# Reading an antibody interface on a helix-turn-helix protein, change by change

The target is a helix-turn-helix protein from Bacteroidota, possibly one domain of a longer chain.

Target sequence: MANFGYYIKIEREKREWTQTEFGAKIGINTSAISRIENGNQYFSKSKLKKLADLFQTDIQTVTDLFFADKFARESFKYKCSDTVFKVAEETAIYIKNGNSIQR

Starting antibody, each chain numbered sequentially: VH: EVQLQQSGAELVKAGASVKLSCPASGLTYTYHLMHWVKQRPEQGLEWIGRISLDKGKSKFDPKFQGKATITADTSSNTAYLQLSSLTSEDTAVYYCAREYIGALDYWGQGTTLTVSS VL: DIQMTQSSSSFSVSLGDRVTITCKATEDRIFSVAWYQQKPGSAPRLLISGASNLQTGVPSRFSGSGSGKDYTLSITSLQTEDVATYYCQQENGNLTTFGGGTKLEIK

Computed backbone of the complex, before any changes:
């Protein structure tokens, strides 16, 4: 399950942290942690670096997981077909190639 | 750089207990998860369990219930595996390893335990 | 509990071959899958994390794929140093489980 809230829940539980303890470490109140883990609120982008430190994970990995979740949830919400991710990959390549010749 | 320097080989009589250690260096101690893995001669890998160095709490495979105890000393960044009521089935190499997002990226060299009758 | 089954306990292979090792889970409640290489007398070495993420220092001829219950480790253009035993591993937030291992042997 590529749900970012579920990722947070699993990594918190493996460390035996309560939601309150984890909330104190990350600077988010307990009720917000509960909503984030259940998928009812997005995690704060501004706290990704602190999250990476707490989970001993590099920032790029945590950032990728966060945005993958957001892309998947948005694509589902707007009823995109599965081809949307193939197009996104092709678009990313186009953008990278444009950087070599952009003005 | 993470290094896991496991304790040396053990020769122990059946029925006794043994405690294996896995001191870690290069860890900043607080939030790491440490695992223990068993490998009998010419056999596959068997997960025993894990422990949070921060909280000192463990989780393990139910088949090691009553056989294995996993503990930690957070001040020394050391994980321990205690095995009780040893039998020949406990003769194996025991590895400790550090977790990174569900995978074990650093492994100790292994401690060979031999249980004699 | 989730069990991981590797399809073969051993493969006889030739240098330069493309080798595919499969691992099947009994359930699809998996959080993470990893692949390990182990040579005799040594600890396992992590090759792939998160089903497809190649670890630093692992040659690009190794790749991983899969989702749900079915996972694959591929080695293109097999080299002498790739002769070893390979294990898959799942983690589901609760328990960790290894596959039985697949030994590669040069024929």
């Amino acid at each position: 399950m590529a749900n970012f809230g579920y990722y947070i829940k699993i990594e918190r539980e493996k460390r035996e942290w309560t939601q309150t303890e984890f909330g104190a470490k990350i600077g988010i109140n307990t009720s917000a942690i509960s909503r984030i883990e259940n998928g009812n609120q997005y995690f704060s982008k501004s706290k990704l670096k602190k999250l990476a430190d707490l989970f001993q994970t590099d920032i790029q990995t945590v950032t990728d997981l966060f945005f993958a979740d957001k892309f998947a949830r948005e694509s589902f919400k707007y009823k995109c077909s599965d081809t949307v991710f193939k197009v996104a990959e092709e678009t990313a390549i186009y953008i990278k190639n444009g950087n070599s010749i952009q003005r | 750089e993470v290094q896991l320097q496991q304790s040396g080989a053990e020769l122990v009589k059946a029925g006794a207990s043994v405690k294996l250690s896995c001191p870690a260096s290069g860890l900043t101690y607080t939030y790491h998860l440490m695992h223990w893995v068993k490998q009998r001669p010419e056999q596959g890998l068997e997960w025993i369990g894990r422990i949070s160095l921060d909280k000192g709490k463990s989780k393990f495979d139910p088949k090691f219930q009553g056989k294995a105890t996993i503990t930690a000393d957070t001040s020394s960044n050391t994980a321990y595996l205690q095995l009780s009521s040893l039998t020949s089935e406990d003769t194996a190499v025991y590895y400790c390893a550090r977790e990174y997002i569900g995978a074990l990226d650093y492994w100790g060299q292994g401690t060979t335990l031999t249980v004699s009758s | 509990d989730i069990q991981m089954t590797q399809s073969s306990s051993s493969f006889s292979v030739s240098l330069g071959d493309r080798v595919t090792i499969t691992c099947k889970a009994t359930e699809d409640r998996i959080f993470s899958v990893a692949w390990y290489q182990q040579k005799p007398g040594s600890a396992p070495r992590l090759l792939i994390s998160g089903a497809s993420n190649l670890q630093t220092g692992v040659p690009s001829r190794f790749s991983g794929s899969g989702s749900g219950k079915d996972y694959t480790l591929s080695i293109t253009s097999l080299q002498t140093e790739d002769v070893a035993t390979y294990y898959c591993q799942q983690e589901n937030g609760n328990l960790t489980t290894f596959g039985g291992g697949t030994k590669l042997e040069i024929k």

All structures and outcomes here are computed, not measured: each effect comes from comparing how a structure prediction model rates the interfaces.

## Light-chain Glu91 to Tyr

Light-chain Glu91, in CDR-L3, lies against the target's Lys14, a helix residue, and forms a salt bridge with it. The change swaps this acid for a larger, neutral aromatic residue.

The variant is predicted to bind much worse, so the starting antibody remains the best design so far. The model does not place Tyr91 reliably. A likely reason is charge: tyrosine cannot replace the salt bridge to Lys14.

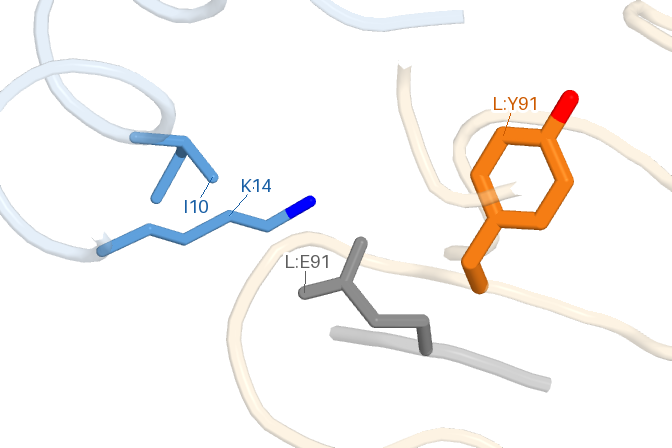
Light-chain Glu91 to Tyr near target Ile10 and Lys14, with the old side chain in gray, the new one in orange and the target's residues in blue. Here and below, any dashes link polar atoms that lie close in one sampled model; the text counts only contacts that most of the models share.

## Light-chain Phe31 to Met

Light-chain Phe31, in CDR-L1, rests on a greasy patch of the target's helices made by Tyr6, Tyr7 and Ile10. Methionine is also hydrophobic, but it is flexible and has no ring.

Predicted binding is reduced, and the starting antibody stays in place. Met31 has no trustworthy position in the model. The loss probably reflects the missing aromatic ring, which suits a patch containing two tyrosines.

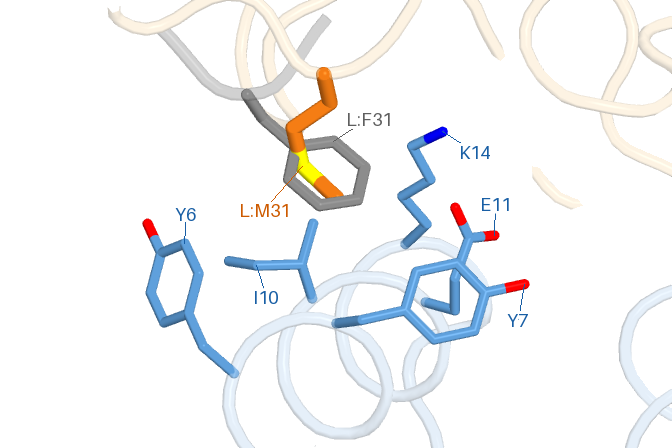
Light-chain Phe31 to Met, shown with target Tyr6, Tyr7, Ile10, Glu11 and Lys14.

## Light-chain Phe31 to Leu

The same phenylalanine, with the same three target neighbors, now becomes leucine: still hydrophobic, but smaller and again without a ring.

This change is predicted to weaken binding greatly, and the best design so far is still the starting antibody. The pose of Leu31 is too uncertain to read. As with methionine, losing the ring is the plausible cause; greasiness alone does not seem to be enough here.

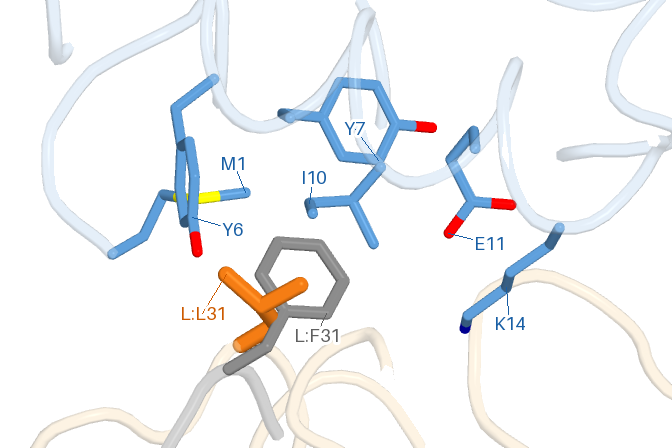
Light-chain Phe31 to Leu beside target Met1, Tyr6, Tyr7, Ile10, Glu11 and Lys14.

## Heavy-chain Leu33 to Phe

Heavy-chain Leu33, in CDR-H1, sits against the target's Lys14 and Arg15. Phenylalanine keeps the hydrophobic character but adds a bulky ring.

Predicted binding is much reduced, so the change is dropped. The model cannot settle where Phe33 goes. Size is the likely problem, since the two residues are otherwise similar in polarity.

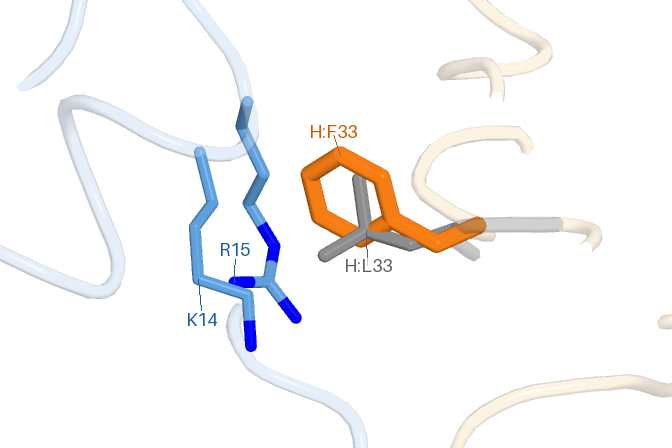
Heavy-chain Leu33 to Phe next to target Lys14 and Arg15.

## Heavy-chain Tyr31 to Phe and Tyr100 to His, with light-chain Glu91 to Phe and Gly93 to Asp

Four changes arrive together. Heavy-chain Tyr31 touches the target's Trp17, Leu54 and Gln56, while its backbone hydrogen-bonds to Arg15. Heavy-chain Tyr100, in CDR-H3, lies on Thr57 and hydrogen-bonds to both the side chain and backbone of Asp58. Light-chain Glu91 holds its salt bridge to Lys14, and light-chain Gly93 only grazes Ile10 and Lys14.

The combination is predicted to bind worse, and the starting antibody is kept. None of the four new residues is placed with confidence, and the blame cannot be divided among them. Glu91 to Phe does remove the negative charge facing Lys14, as the tyrosine change did.

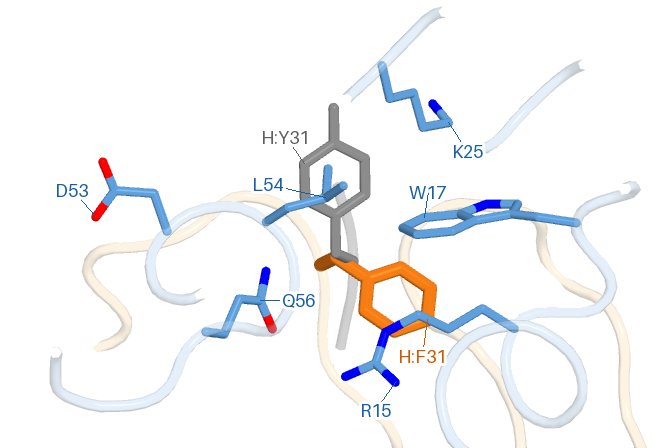
Heavy-chain Tyr31 to Phe, one of the four changes, with target Arg15, Trp17, Lys25, Asp53, Leu54 and Gln56.

## Heavy-chain Ser52 to Gln

Heavy-chain Ser52, in CDR-H2, is a small residue resting on the target's Arg15. Glutamine is also polar and uncharged, but considerably longer.

The variant is predicted to bind far worse, leaving the starting antibody as the best design so far. Gln52 cannot be located dependably. Because polarity is largely preserved, the extra length is the more likely culprit.

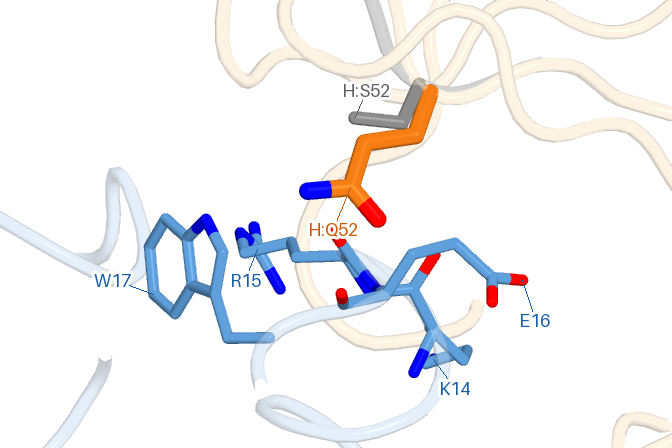
Heavy-chain Ser52 to Gln, with the variant laid onto the earlier design's pose, near target Lys14, Arg15, Glu16 and Trp17.

## Heavy-chain Tyr29 to Ser

Heavy-chain Tyr29, in CDR-H1, makes no lasting contact with the target. The change replaces a large aromatic side chain with a small polar one.

Predicted binding is improved, and this variant becomes the best design so far. Ser29 hydrogen-bonds to the target's Gln56, a polar loop residue, and heavy-chain Glu99 now also rests on Lys14. The new polar contact probably contributes.

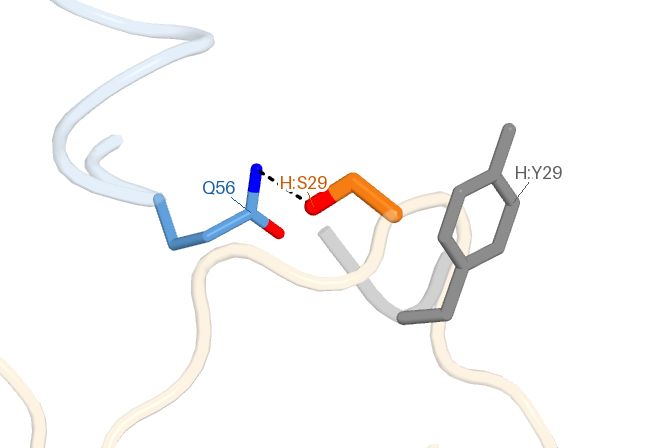
Heavy-chain Tyr29 to Ser at target Gln56, with the old binder laid onto the new pose.

## Heavy-chain Tyr100 to Asp

In the updated design, heavy-chain Tyr100 lies on the target's Thr57 and hydrogen-bonds to Asp58 and Thr61. Aspartate is much smaller and negatively charged.

The change is predicted to strengthen binding greatly, and it is carried forward. Asp100 hydrogen-bonds to Thr57, and neighboring heavy-chain Ile101 reaches Tyr7, but the bond from Ser29 to Gln56 disappears. These contacts do not explain so large a gain.

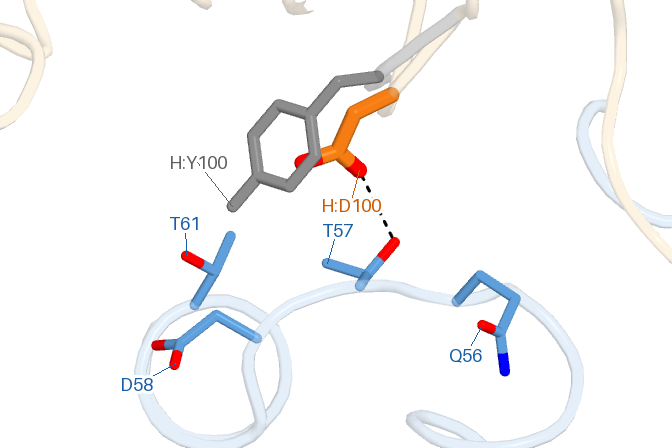
Heavy-chain Tyr100 to Asp around target Gln56, Thr57, Asp58 and Thr61.

## Heavy-chain Asp54 to Glu

Heavy-chain Asp54, in CDR-H2, hydrogen-bonds to the target's Trp17. Glutamate carries the same charge on a side chain one carbon longer.

Predicted binding is essentially unchanged, so the design with Ser29 and Asp100 stays. Glu54 keeps the bond to Trp17 and adds a salt bridge with Lys25. Meanwhile, Ser52 loses a hydrogen bond to the backbone of Arg15, and Lys55 loses its contact with Trp17. Those losses may offset the gain.

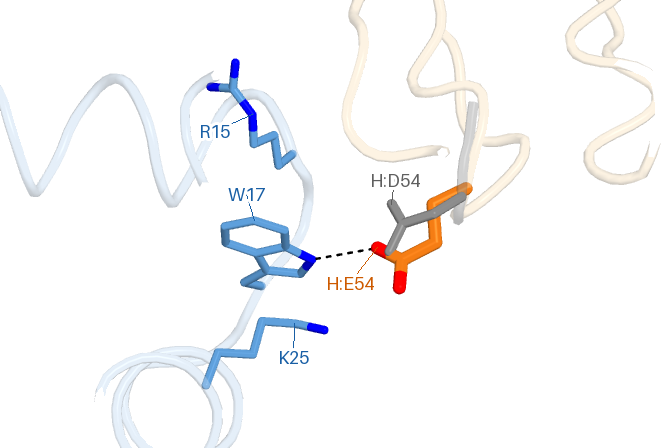
Heavy-chain Asp54 to Glu with target Arg15, Trp17 and Lys25.

## Heavy-chain Ser29 to Phe, Leu33 to Phe and Lys55 to Glu, with light-chain Ile30 to Thr

Before these changes, heavy-chain Ser29 lightly touches the target's Gln56, and Leu33 rests on Lys14 and Arg15. Heavy-chain Lys55 lies against Glu16 and Trp17 and forms a salt bridge with Glu21. Light-chain Ile30 makes slight contact with Met1.

Together they are predicted to bind much worse, and the best design so far does not change. No new side chain has a clear pose, and the individual effects cannot be separated. Lys55 to Glu would put a negative charge near two target glutamates, a plausible source of repulsion.

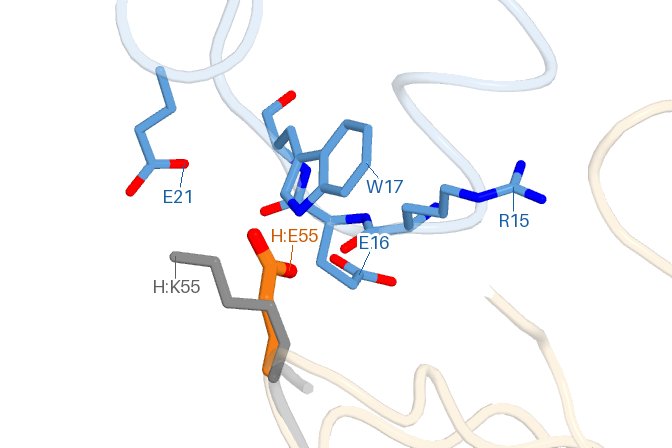
Heavy-chain Lys55 to Glu, one of the four changes, laid onto the earlier design's pose beside target Arg15, Glu16, Trp17 and Glu21.

## Heavy-chain His32 to Tyr and Asp54 to Glu, with light-chain Phe31 to Tyr and Asn53 to Lys

Heavy-chain His32 touches and hydrogen-bonds to the target's Gln56, and Asp54 bonds to Trp17. Light-chain Phe31 rests on Met1, Tyr6, Tyr7 and Ile10, with a backbone-to-backbone hydrogen bond to Met1. Light-chain Asn53, in CDR-L2, has no stable contact.

The set is predicted to bind better and becomes the best design so far. Light-chain Tyr31 keeps every contact of Phe31 and adds a hydrogen bond to Glu11; Lys53 bonds to Thr61. Glu54 again pairs with Lys25, while Tyr32 only skims Gln56. The backbones of heavy-chain Thr28 and Ser29 now bond to Gln56, as does the Ser29 side chain, but the Ser52 and Lys55 losses seen with Glu54 alone recur. The gain belongs to the set, though the added polar contacts may help.

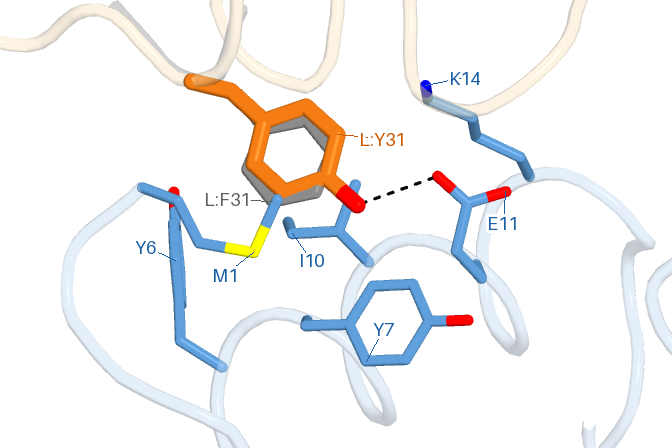
Light-chain Phe31 to Tyr, one of the four changes, with target Met1, Tyr6, Tyr7, Ile10, Glu11 and Lys14.

## Heavy-chain Lys55 to Thr

Heavy-chain Lys55 lies on the target's Glu16 and forms a salt bridge with Glu21. Threonine is shorter and neutral.

Predicted binding is reduced, and lysine stays. Thr55 makes only faint contact with Arg15 and Glu16. Tyr32 now touches Gln56 and Glu54 touches Trp17, but the backbone bonds from Thr28 and Ser29 to Gln56 vanish, as does Tyr31's bond to Lys25. Loss of the positive charge facing Glu21 is a likely reason.

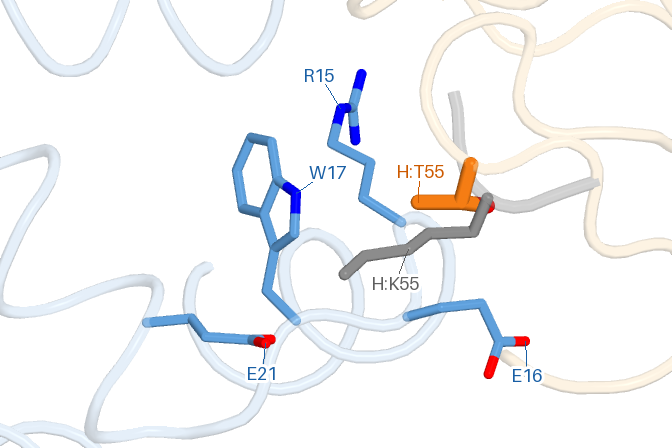
Heavy-chain Lys55 to Thr near target Arg15, Glu16, Trp17 and Glu21.

## Heavy-chain Arg50 to Trp, Ser52 to Asp and Glu99 to Thr, with light-chain Asn92 to His

Heavy-chain Arg50 slightly touches the target's Lys14, and Ser52 rests on Arg15. Heavy-chain Glu99 contacts Lys14 and forms a salt bridge with it, despite having the like-charged Glu11 nearby. Light-chain Asn92 grazes Tyr6.

The combination is predicted to weaken binding greatly, so none of it is kept. The model leaves all four new side chains unresolved, and no single change can be blamed. Glu99 to Thr would, however, give up a salt bridge.

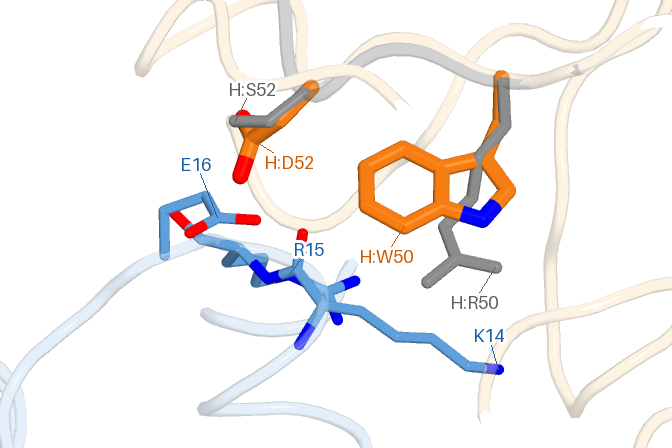
Heavy-chain Arg50 to Trp and Ser52 to Asp, two of the four changes, laid onto the earlier design's pose near target Lys14, Arg15 and Glu16.

## Heavy-chain Gly102 to Met

Heavy-chain Gly102, in CDR-H3, lightly meets the target's Glu11 and Lys14. Methionine adds a long hydrophobic side chain where there was none.

The variant is predicted to bind worse, and glycine is retained. Met102 does reach Met1, and Tyr32 touches and hydrogen-bonds to Gln56. But the Thr28 and Ser29 backbone bonds to Gln56 are lost, Ser52 leaves Arg15, and light-chain Glu91 comes near the like-charged Glu11. The added bulk may disturb the surrounding fit.

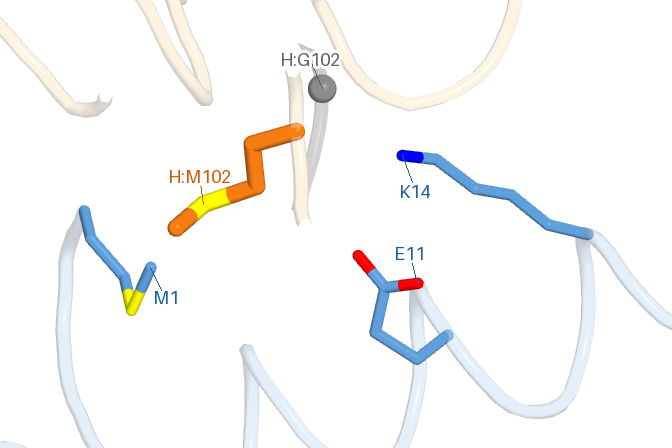
Heavy-chain Gly102 to Met with target Met1, Glu11 and Lys14.

## Heavy-chain Leu33 to Tyr

Heavy-chain Leu33 still rests on the target's Lys14 and Arg15. Tyrosine brings a ring, as phenylalanine did, plus a polar hydroxyl.

Predicted binding is much reduced, and leucine remains. Tyr33 touches Lys14 and hydrogen-bonds to its backbone, but no longer meets Arg15. Ser52 also leaves Arg15, and the Thr28 and Ser29 backbone bonds to Gln56 go. Excess size again fits the result.

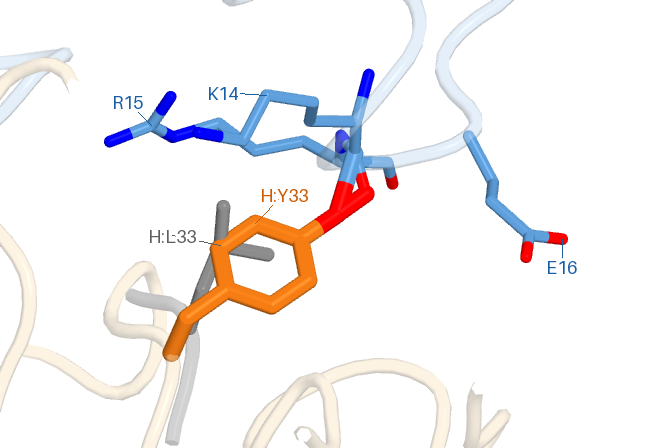
Heavy-chain Leu33 to Tyr beside target Lys14, Arg15 and Glu16.

## Heavy-chain Glu99 to Asp

Heavy-chain Glu99 touches and salt-bridges the target's Lys14, with Glu11 close by. Aspartate keeps the negative charge on a shorter side chain.

Predicted binding is about the same, so the best design so far keeps glutamate. Asp99 retains the salt bridge but loses the broader contact with Lys14. Two bonds to Gln56 also go, one from the Ser29 backbone and one from the Arg98 side chain. Keeping the charge probably matters most here.

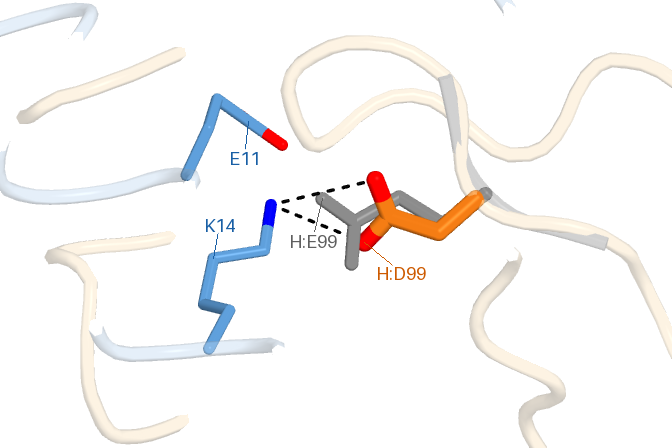
Heavy-chain Glu99 to Asp near target Glu11 and Lys14.

## Heavy-chain Tyr31 to Glu

Heavy-chain Tyr31 rests on the target's Trp17 and Leu54 and hydrogen-bonds to Lys25, while its backbone bonds to Arg15. Glutamate replaces the aromatic ring with a negative charge.

The change is predicted to weaken binding, and tyrosine stays. Glu31 touches Arg15 and Trp17, and its backbone bonds to Gln56. Ser29 also rests on Gln56, though Thr28 loses its backbone bond there. The lost contacts with Leu54 and Lys25 offer a likely explanation.

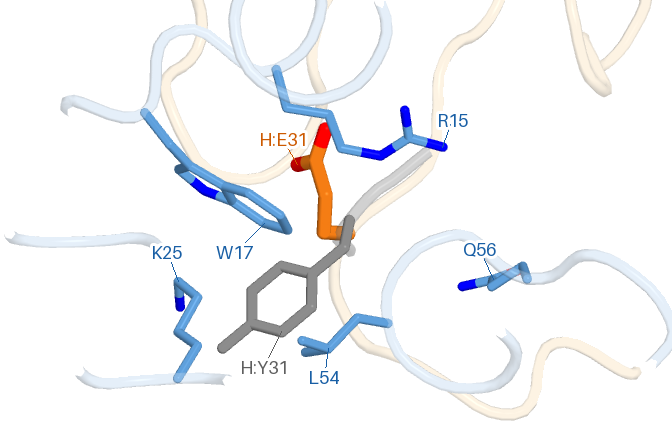
Heavy-chain Tyr31 to Glu with target Arg15, Trp17, Lys25, Leu54 and Gln56.

## Heavy-chain Glu54 to Gln

Heavy-chain Glu54 hydrogen-bonds to the target's Trp17 and forms a salt bridge with Lys25. Glutamine is nearly the same size but neutral.

Predicted binding is unchanged, and glutamate is kept. Gln54 still bonds to Trp17 but gives up the salt bridge, while Ser52 regains its hydrogen bond to the Arg15 backbone. That regained bond may compensate for the lost charge pair.

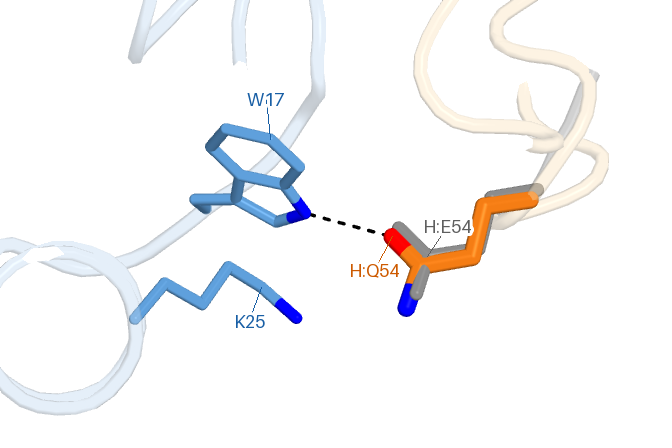
Heavy-chain Glu54 to Gln beside target Trp17 and Lys25.

## The resulting antibody

The overall best is the design that combines heavy-chain Ser29, Tyr32, Glu54 and Asp100 with light-chain Tyr31 and Lys53. It is predicted to bind much better than the starting antibody.

Best design: VH: EVQLQQSGAELVKAGASVKLSCPASGLTSTYYLMHWVKQRPEQGLEWIGRISLEKGKSKFDPKFQGKATITADTSSNTAYLQLSSLTSEDTAVYYCAREDIGALDYWGQGTTLTVSS VL: DIQMTQSSSSFSVSLGDRVTITCKATEDRIYSVAWYQQKPGSAPRLLISGASKLQTGVPSRFSGSGSGKDYTLSITSLQTEDVATYYCQQENGNLTTFGGGTKLEIK

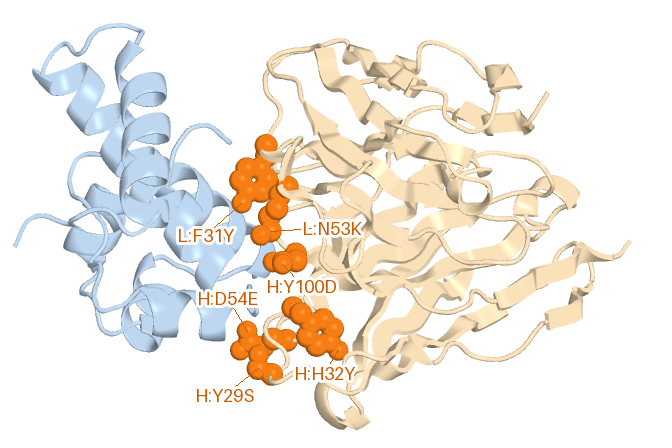
The whole complex, with the target in pale blue, the binder in pale orange and the side chains that differ from the start as orange spheres.

## What this target wants from a binder

The predictions favor matching charges around the target's Lys14. Heavy-chain position 99 accepts glutamate or aspartate, and light-chain position 91 favors glutamate over tyrosine. On the other side, heavy-chain Lys55 suits Glu16 and Glu21; threonine there is predicted to be worse, and glutamate appears only in a poor combination.

The patch of Tyr6, Tyr7 and Ile10 favors an aromatic residue at light-chain position 31. Phenylalanine outperforms methionine and leucine in the predictions, and tyrosine is tolerated within an improved set. Heavy-chain position 31 favors tyrosine, which spans Trp17, Leu54 and Lys25.

Space is limited elsewhere. Leucine at heavy-chain position 33, serine at 52 and glycine at 102 are all predicted to be better than the larger residues tried alone. Near the Gln56 loop, serine at position 29 and aspartate at 100 are favored over the original tyrosines, though the reason for aspartate's large benefit remains unclear.

Heavy-chain position 54 is forgiving: aspartate, glutamate and glutamine are predicted to perform alike when changed alone. Light-chain Lys53 and heavy-chain Tyr32 were tried only as part of a set, so their own value is unknown. The main things to avoid are losing a charge that faces an opposite one, replacing the light-chain ring with a flexible or smaller greasy residue, and adding bulk where a small side chain already fits.